# Designing a minibinder for a bacterial DNA-binding protein

The target is a bacterial DNA-binding protein: MAMSKKVVKNWLALAEYDFETAKAMMKSGRYLYVAFTCQQTIEKALKALYVKEKEETPPYTHNLIRLAEELSIGKQIDEETNRFLERLNSYYIQSRYTEEIYQISKSLDKKSAQEILSKTGELFKWLKKHV

The starting design is this minibinder: DEEAEELFRDLREFRRLLIEAEEEDEAGILELLIIVDEFGEFFMANGGDVSADNAEDFVEFVRSQGPYSEEELERFAEFYRAFFSFRERNRRRR

Modelled complex:
């Protein structure tokens, strides 16, 4: 019980760290990294909820849909939010030398990065209310 | 709580210094962000109880998690050691 609350707080602190990173990257015009760190923000927020609800170590996965589906809040997520989670899933990068990096970077501009950051902030705020 | 907050404050400052040092190297910045993410997972896997002595434990954790080359894993070890050296310097200044 007390250990679970500490673990939940630590997952949230990591999520906050990533969200601050996303905002810093937005200010510096590094839109790929806005998208990547927004994915990380939501992943860690979902892992915080996982620990709160299950009192277990979250699975080591970067798939936001898979994490959300295991949680009670998964039933509250509408179609638009599910599409956003799928979009964020595509921004997780495991290697710095992939064609994916080029394609993602090519598809992102200031406007799309601002949209991603805004939607991430709203979703993050909503997820935090459930912790 | 306060220990985790201090660690994350130190991590934020260390990351900022490293990004400034990389200038316009996109691959280097991405690698840094990947390493910081894995460090966070390792931190959580160890219940928030990590120290300067755990660099090799961190490397083994990361090795089990993804398809990283030995060269990449060495950079994870370098990050870990450098971060805890940075933290030690910060404690002395306080």
């Amino acid at each position: 019980m007390a250990m679970s609350k500490k673990v939940v707080k630590n997952w949230l602190a990591l999520a906050e760290y990533d969200f601050e990173t996303a905002k810093a990257m937005m200010k510096s015009g590094r839109y790929l990294y806005v998208a990547f760190t927004c994915q990380q923000t939501i992943e860690k927020a979902l892992k915080a909820l996982y620990v709160k609800e299950k009192e277990e170590t979250p699975p080591y996965t970067h798939n936001l849909i898979r994490l959300a589906e295991e949680l009670s809040i998964g039933k509250q997520i509408d179609e638009e939010t599910n599409r956003f989670l799928e979009r964020l899933n595509s921004y997780y990068i495991q290697s710095r030398y992939t064609e994916e990096i080029y394609q993602i970077s090519k598809s992102l501009d200031k406007k799309s990065a601002q949209e991603i950051l805004s939607k991430t902030g709203e979703l993050f705020k909503w997820l935090k209310k459930h912790v | 709580d306060e220990e985790a907050e201090e660690l994350f404050r130190d991590l934020r400052e260390f990351r900022r210094l490293l990004i400034e040092a990389e200038e316009e190297d996109e691959a280097g910045i991405l690698e840094l962000l990947i390493i910081v993410d894995e460090f966070g997972e390792f931190f959580m896997a160890n219940g928030g109880d990590v120290s300067a002595d755990n660099a090799e434990d961190f490397v083994e954790f990361v090795r089990s998690q993804g398809p990283y080359s030995e060269e990449e894993l060495e950079r994870f070890a370098e990050f870990y050691r450098a971060f805890f050296s940075f933290r030690e310097r910060n404690r002395r200044r306080r």

All structures and effects on binding here are computed predictions, not measurements.

## Binder helix 2 and its neighbors

What is Met44Leu likely to do to binding? Likely diminish it. The binder's Met44, in helix 2, rests against the target's Val7, Asn10, Trp11 and Leu14. Leucine keeps three of these but loses Val7, which suggests that the longer, more flexible methionine covers this patch better. The starting design remains the baseline.

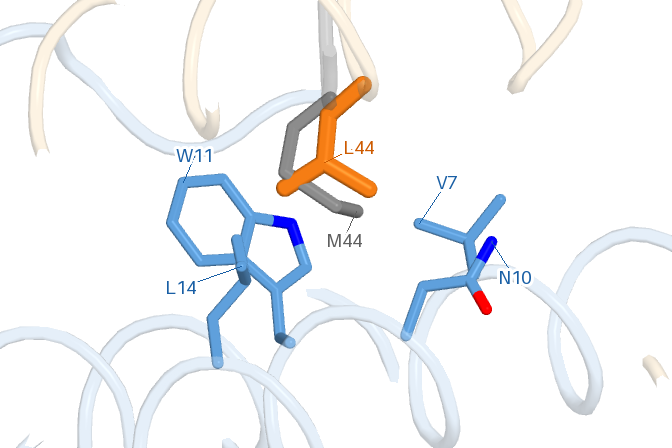
Met44Leu beside the target's Val7, Asn10, Trp11 and Leu14, with the old side chain gray, the new one orange and target residues blue. Only one of the repeated predictions is pictured each time, with dashes for its possible hydrogen bonds; a bond that most other predictions lack is treated as absent in the text.

Is Ala45Arg positive, negative or neutral for predicted affinity? Positive, most likely. Ala45, next along the helix, has no lasting contact with the target. Arginine reaches a target loop, lying against Thr57 and Tyr60 and hydrogen bonding to the backbone of Pro58. These contacts seem to outweigh the like charge of the target's nearby Lys47. Arg45 joins the baseline.

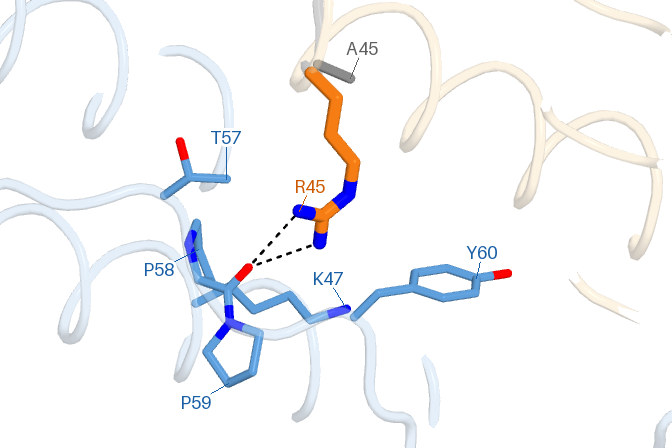
Ala45Arg with the target's Lys47 and loop residues Thr57 to Tyr60.

Would Gly66Glu make a stronger or weaker binder? Neither, by prediction. Gly66 sits in a binder loop without a steady target partner. Glutamate gains a contact with the target's Tyr60, but an extra contact need not bring a benefit, and the baseline keeps glycine.

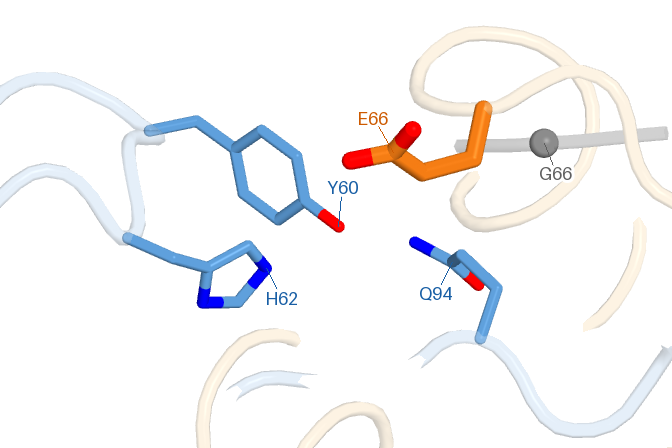
Gly66Glu near the target's Tyr60, His62 and Gln94.

What is Glu72Asp expected to do to binding? Likely nothing. Glu72, in binder helix 4, forms a salt bridge with the target's Arg96, and the shorter aspartate loses it. Either that bridge matters little or new contacts elsewhere make up for it. Glu72 stays.

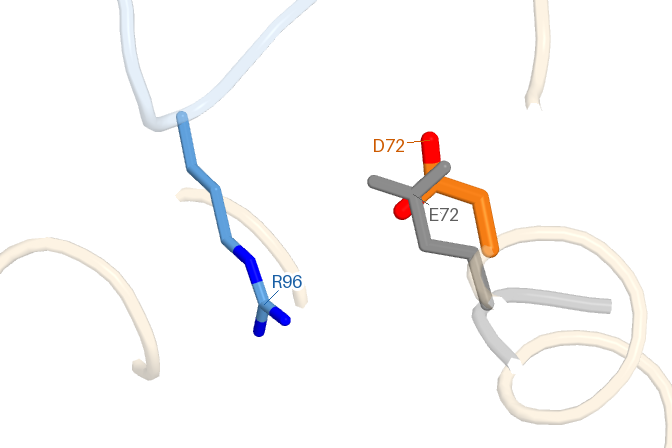
Glu72Asp and the target's Arg96.

How does Glu38Trp rate for predicted affinity? Neutral, most likely. Glu38, in helix 2, hydrogen bonds to the target's Tyr60, while tryptophan finds no steady partner despite its size. The binder's Ile34 and Pro67 gain contacts around the target's Gln94, and a few others disappear. With no net advantage, the change is dropped.

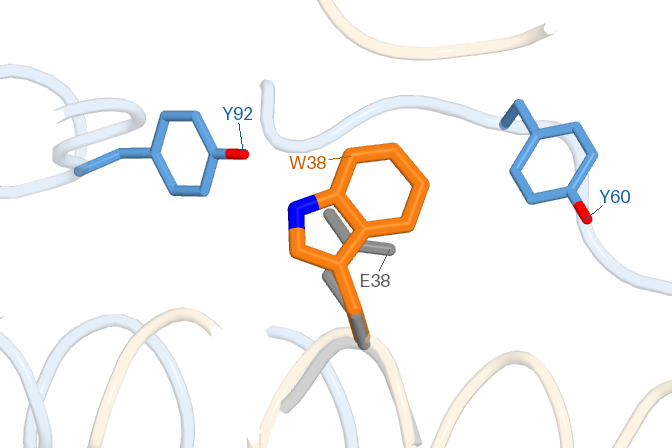
Glu38Trp near the target's Tyr60 and Tyr92.

## The binder's N-terminus and the patch around target Tyr33

If Ala4Leu is made, is the modelled binder stronger or weaker? It is comparable to before. Ala4, in helix 1, only grazes the target's Asn10, whereas leucine settles against Asn10 and Ala13. Meanwhile, the binder's Glu5 and Arg15 lose salt bridges to the target's Lys9 and Asp18, possibly canceling the gain. The baseline keeps Ala4.

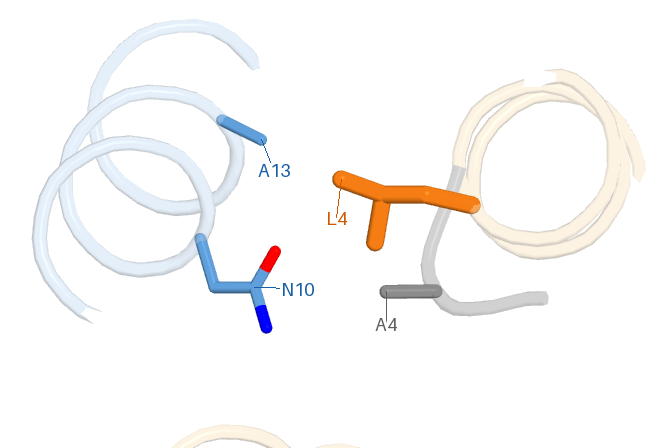
Ala4Leu beside the target's Asn10 and Ala13.

What is Ile29Val likely to do to binding? Probably nothing. Ile29, early in helix 2, lies against the target's Arg30 and Tyr33. Valine, one carbon smaller, keeps only Tyr33, and the binder's Glu26 loses a hydrogen bond to that tyrosine. The position appears to tolerate trimming, but Ile29 stays.

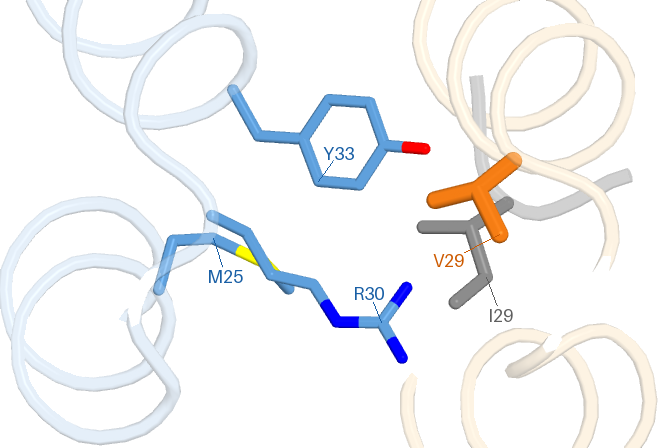
Ile29Val with the target's Met25, Arg30 and Tyr33.

Is Asp1Gln positive, negative or neutral for affinity? The prediction is neutral. Asp1, at the binder's tip, rests on the target's Lys6, and uncharged glutamine only brushes it. Chain ends are often mobile, which may be why this contact counts for little. The baseline is unchanged.

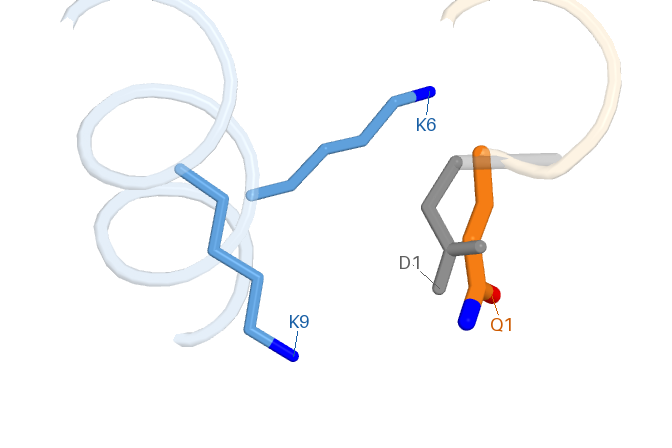
Asp1Gln near the target's Lys6 and Lys9.

## Charged positions along the binder

Would Arg45Gln give a stronger or weaker binder? Weaker, the prediction says. Arg45 contacts the target's Thr57 and Tyr60 and bonds to the Pro58 backbone, while glutamine just skims Thr57. Glutamine can donate hydrogen bonds too, but it seems too short to do so here. Arginine is retained.

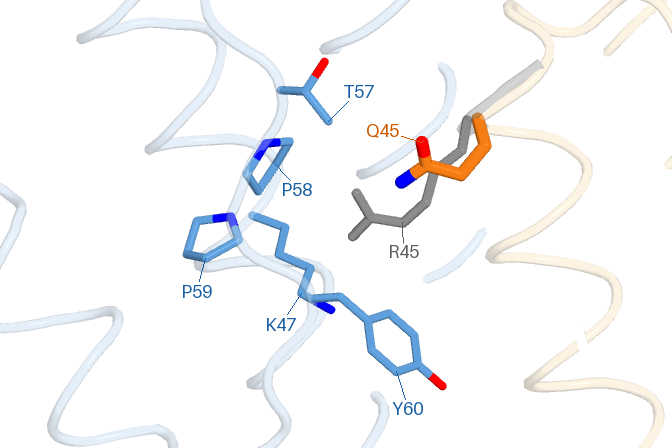
Arg45Gln with the target's Lys47 and loop residues Thr57 to Tyr60.

What is Asp1Lys expected to do to binding? Likely nothing. Lysine gives up aspartate's contact with the target's Lys6, and the binder's Glu5 loses its salt bridge to Lys9. Negative, neutral and positive side chains all fare alike at position 1, so its charge appears unimportant. Asp1 stays.

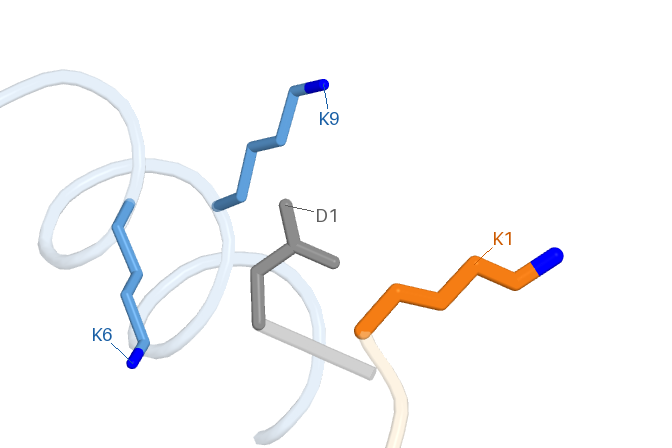
Asp1Lys near the target's Lys6 and Lys9.

How does Glu41Trp rate for predicted affinity? Strongly negative. Glu41, in helix 2, lies against the target's Trp11 and Tyr60 and forms a salt bridge with Lys47, despite the nearby negative charge of the target's Glu43. Tryptophan touches Trp11, Tyr60 and Lys47 but cannot pair charges. The lost bridge is a plausible cause, though bulk may contribute, and the binder's Glu5 and Arg15 lose salt bridges too. The baseline keeps Glu41.

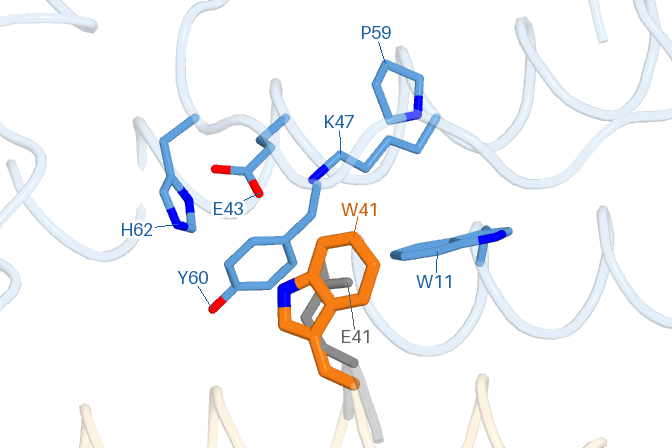
Glu41Trp among the target's Trp11, Glu43, Lys47, Pro59, Tyr60 and His62.

## Binder helix 1 and the target loop around Pro58

If Phe8Ile is made, is the result a stronger or weaker binder? Much stronger, as modelled. Phe8, in helix 1, contacts the target's Asn10, Ala13 and Leu14, and isoleucine trades Ala13 for Tyr17. Farther away, the binder's Arg45 adds a hydrogen bond to the backbone of target Pro59, and its Gln65 and Tyr68 bond to target Gln94. The smaller, branched side chain may let the whole binder seat better. Ile8 joins Arg45 in the baseline.

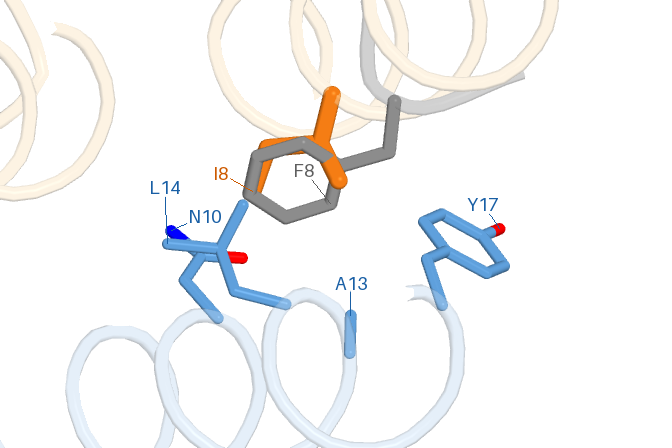
Phe8Ile against the target's Asn10, Ala13, Leu14 and Tyr17.

What is Arg45Ala likely to do to binding now? Likely diminish it. Returning to alanine removes the contacts with the target's Thr57 and Tyr60 and the backbone bonds to Pro58 and Pro59. The binder's hydrogen bonds to target Gln94 also vanish. Arginine seems to matter with Ile8 in place too, and it stays.

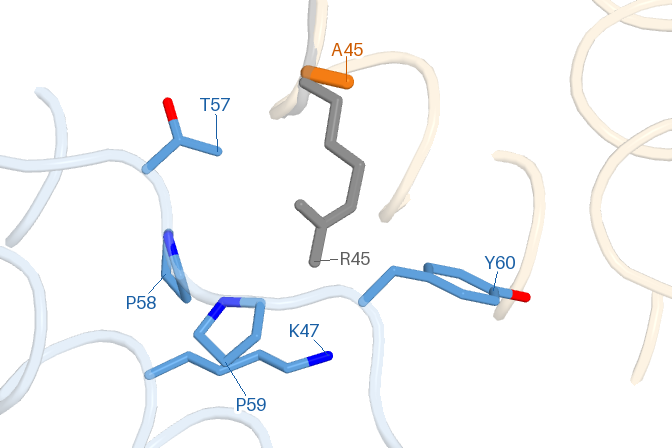
Arg45Ala with the target's Lys47 and loop residues Thr57 to Tyr60.

Is Arg45Glu positive, negative or neutral for predicted affinity? Very negative. Glutamate could in principle pair with the target's Lys47, yet it merely grazes Thr57 and loses arginine's hold on the loop. Its carboxylate cannot donate hydrogen bonds to backbone carbonyls and may be repelled by them, which could explain why it fares worse than alanine. Arg45 remains.

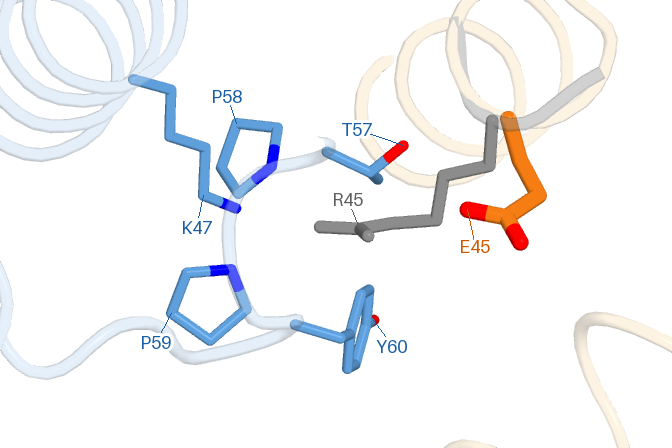
Arg45Glu with the target's Lys47 and loop residues Thr57 to Tyr60.

## Around the target's Arg30 and Gln94

Would Glu26Asp make a stronger or weaker binder? Stronger, by prediction. In the baseline, Glu26 lies against the target's Tyr33 at the start of helix 2 and hydrogen bonds to it through the backbone. Aspartate keeps that bond and swaps the packing for a salt bridge with the target's Arg30. The binder's Arg15 also gains a hydrogen bond to target Thr21. Glutamate bridged to Arg30 in the starting design, so the shorter side chain may simply suit the current fit better. Asp26 enters the baseline.

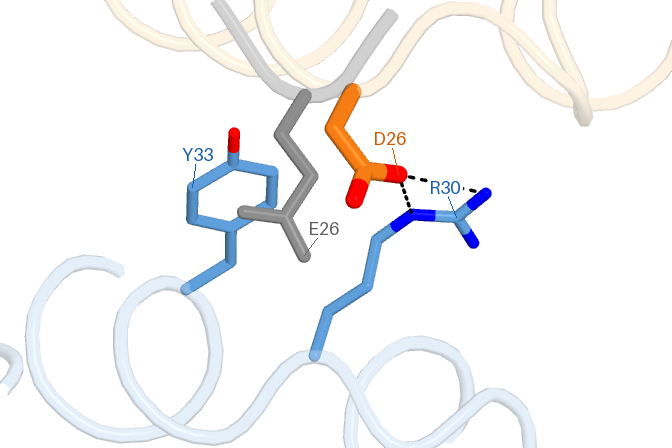
Glu26Asp beside the target's Arg30 and Tyr33.

What is Gly66Ser expected to do to binding? Likely diminish it sharply. Both glycine and serine only brush the target's Gln94, so their own contacts do not explain this. Elsewhere, the binder's Gln65 loses its backbone bond to Gln94, while Ala27 and Ile34 lose contact with target Arg96 and Phe36, respectively. Glutamate was tolerated here on an earlier baseline, so any need for glycine's flexibility may be specific to the current fit. Gly66 stays.

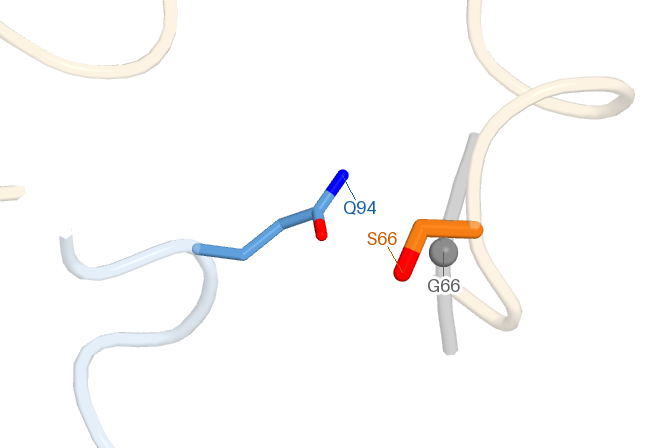
Gly66Ser near the target's Gln94.

## What this target wants

The best design carries Phe8Ile, Glu26Asp and Ala45Arg. It has a confidently modelled interface and is predicted to bind far better than the start.

Its sequence is: DEEAEELIRDLREFRRLLIEAEEEDDAGILELLIIVDEFGEFFMRNGGDVSADNAEDFVEFVRSQGPYSEEELERFAEFYRAFFSFRERNRRRR

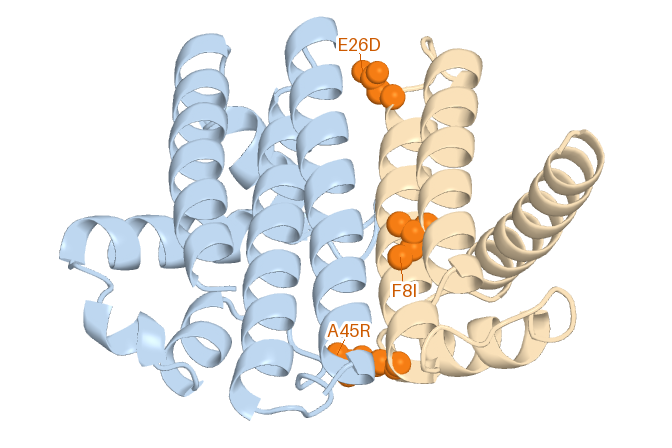
The final complex, with the target pale blue, the binder pale orange and side chains that differ from the start as orange spheres.

The predictions favor a compact, branched hydrophobic residue at binder position 8, against the target's Asn10, Leu14 and Tyr17, and a long, flexible methionine at 44, reaching Val7. They favor glutamate at 41 to pair with the target's Lys47, aspartate at 26 to pair with Arg30, and arginine at 45 to donate hydrogen bonds to the Pro58 and Pro59 backbone. The binder's Leu30, Leu33 and Ile34 also supply hydrophobic contacts around the target's Tyr33, Phe36 and Arg96, though no trial tests them.

The changes tried at binder positions 1, 4, 29, 38 and 72 make little predicted difference. The predictions argue against leucine at 44, tryptophan at 41, shorter or especially acidic side chains at 45, and serine at 66 in the loop facing the target's Gln94.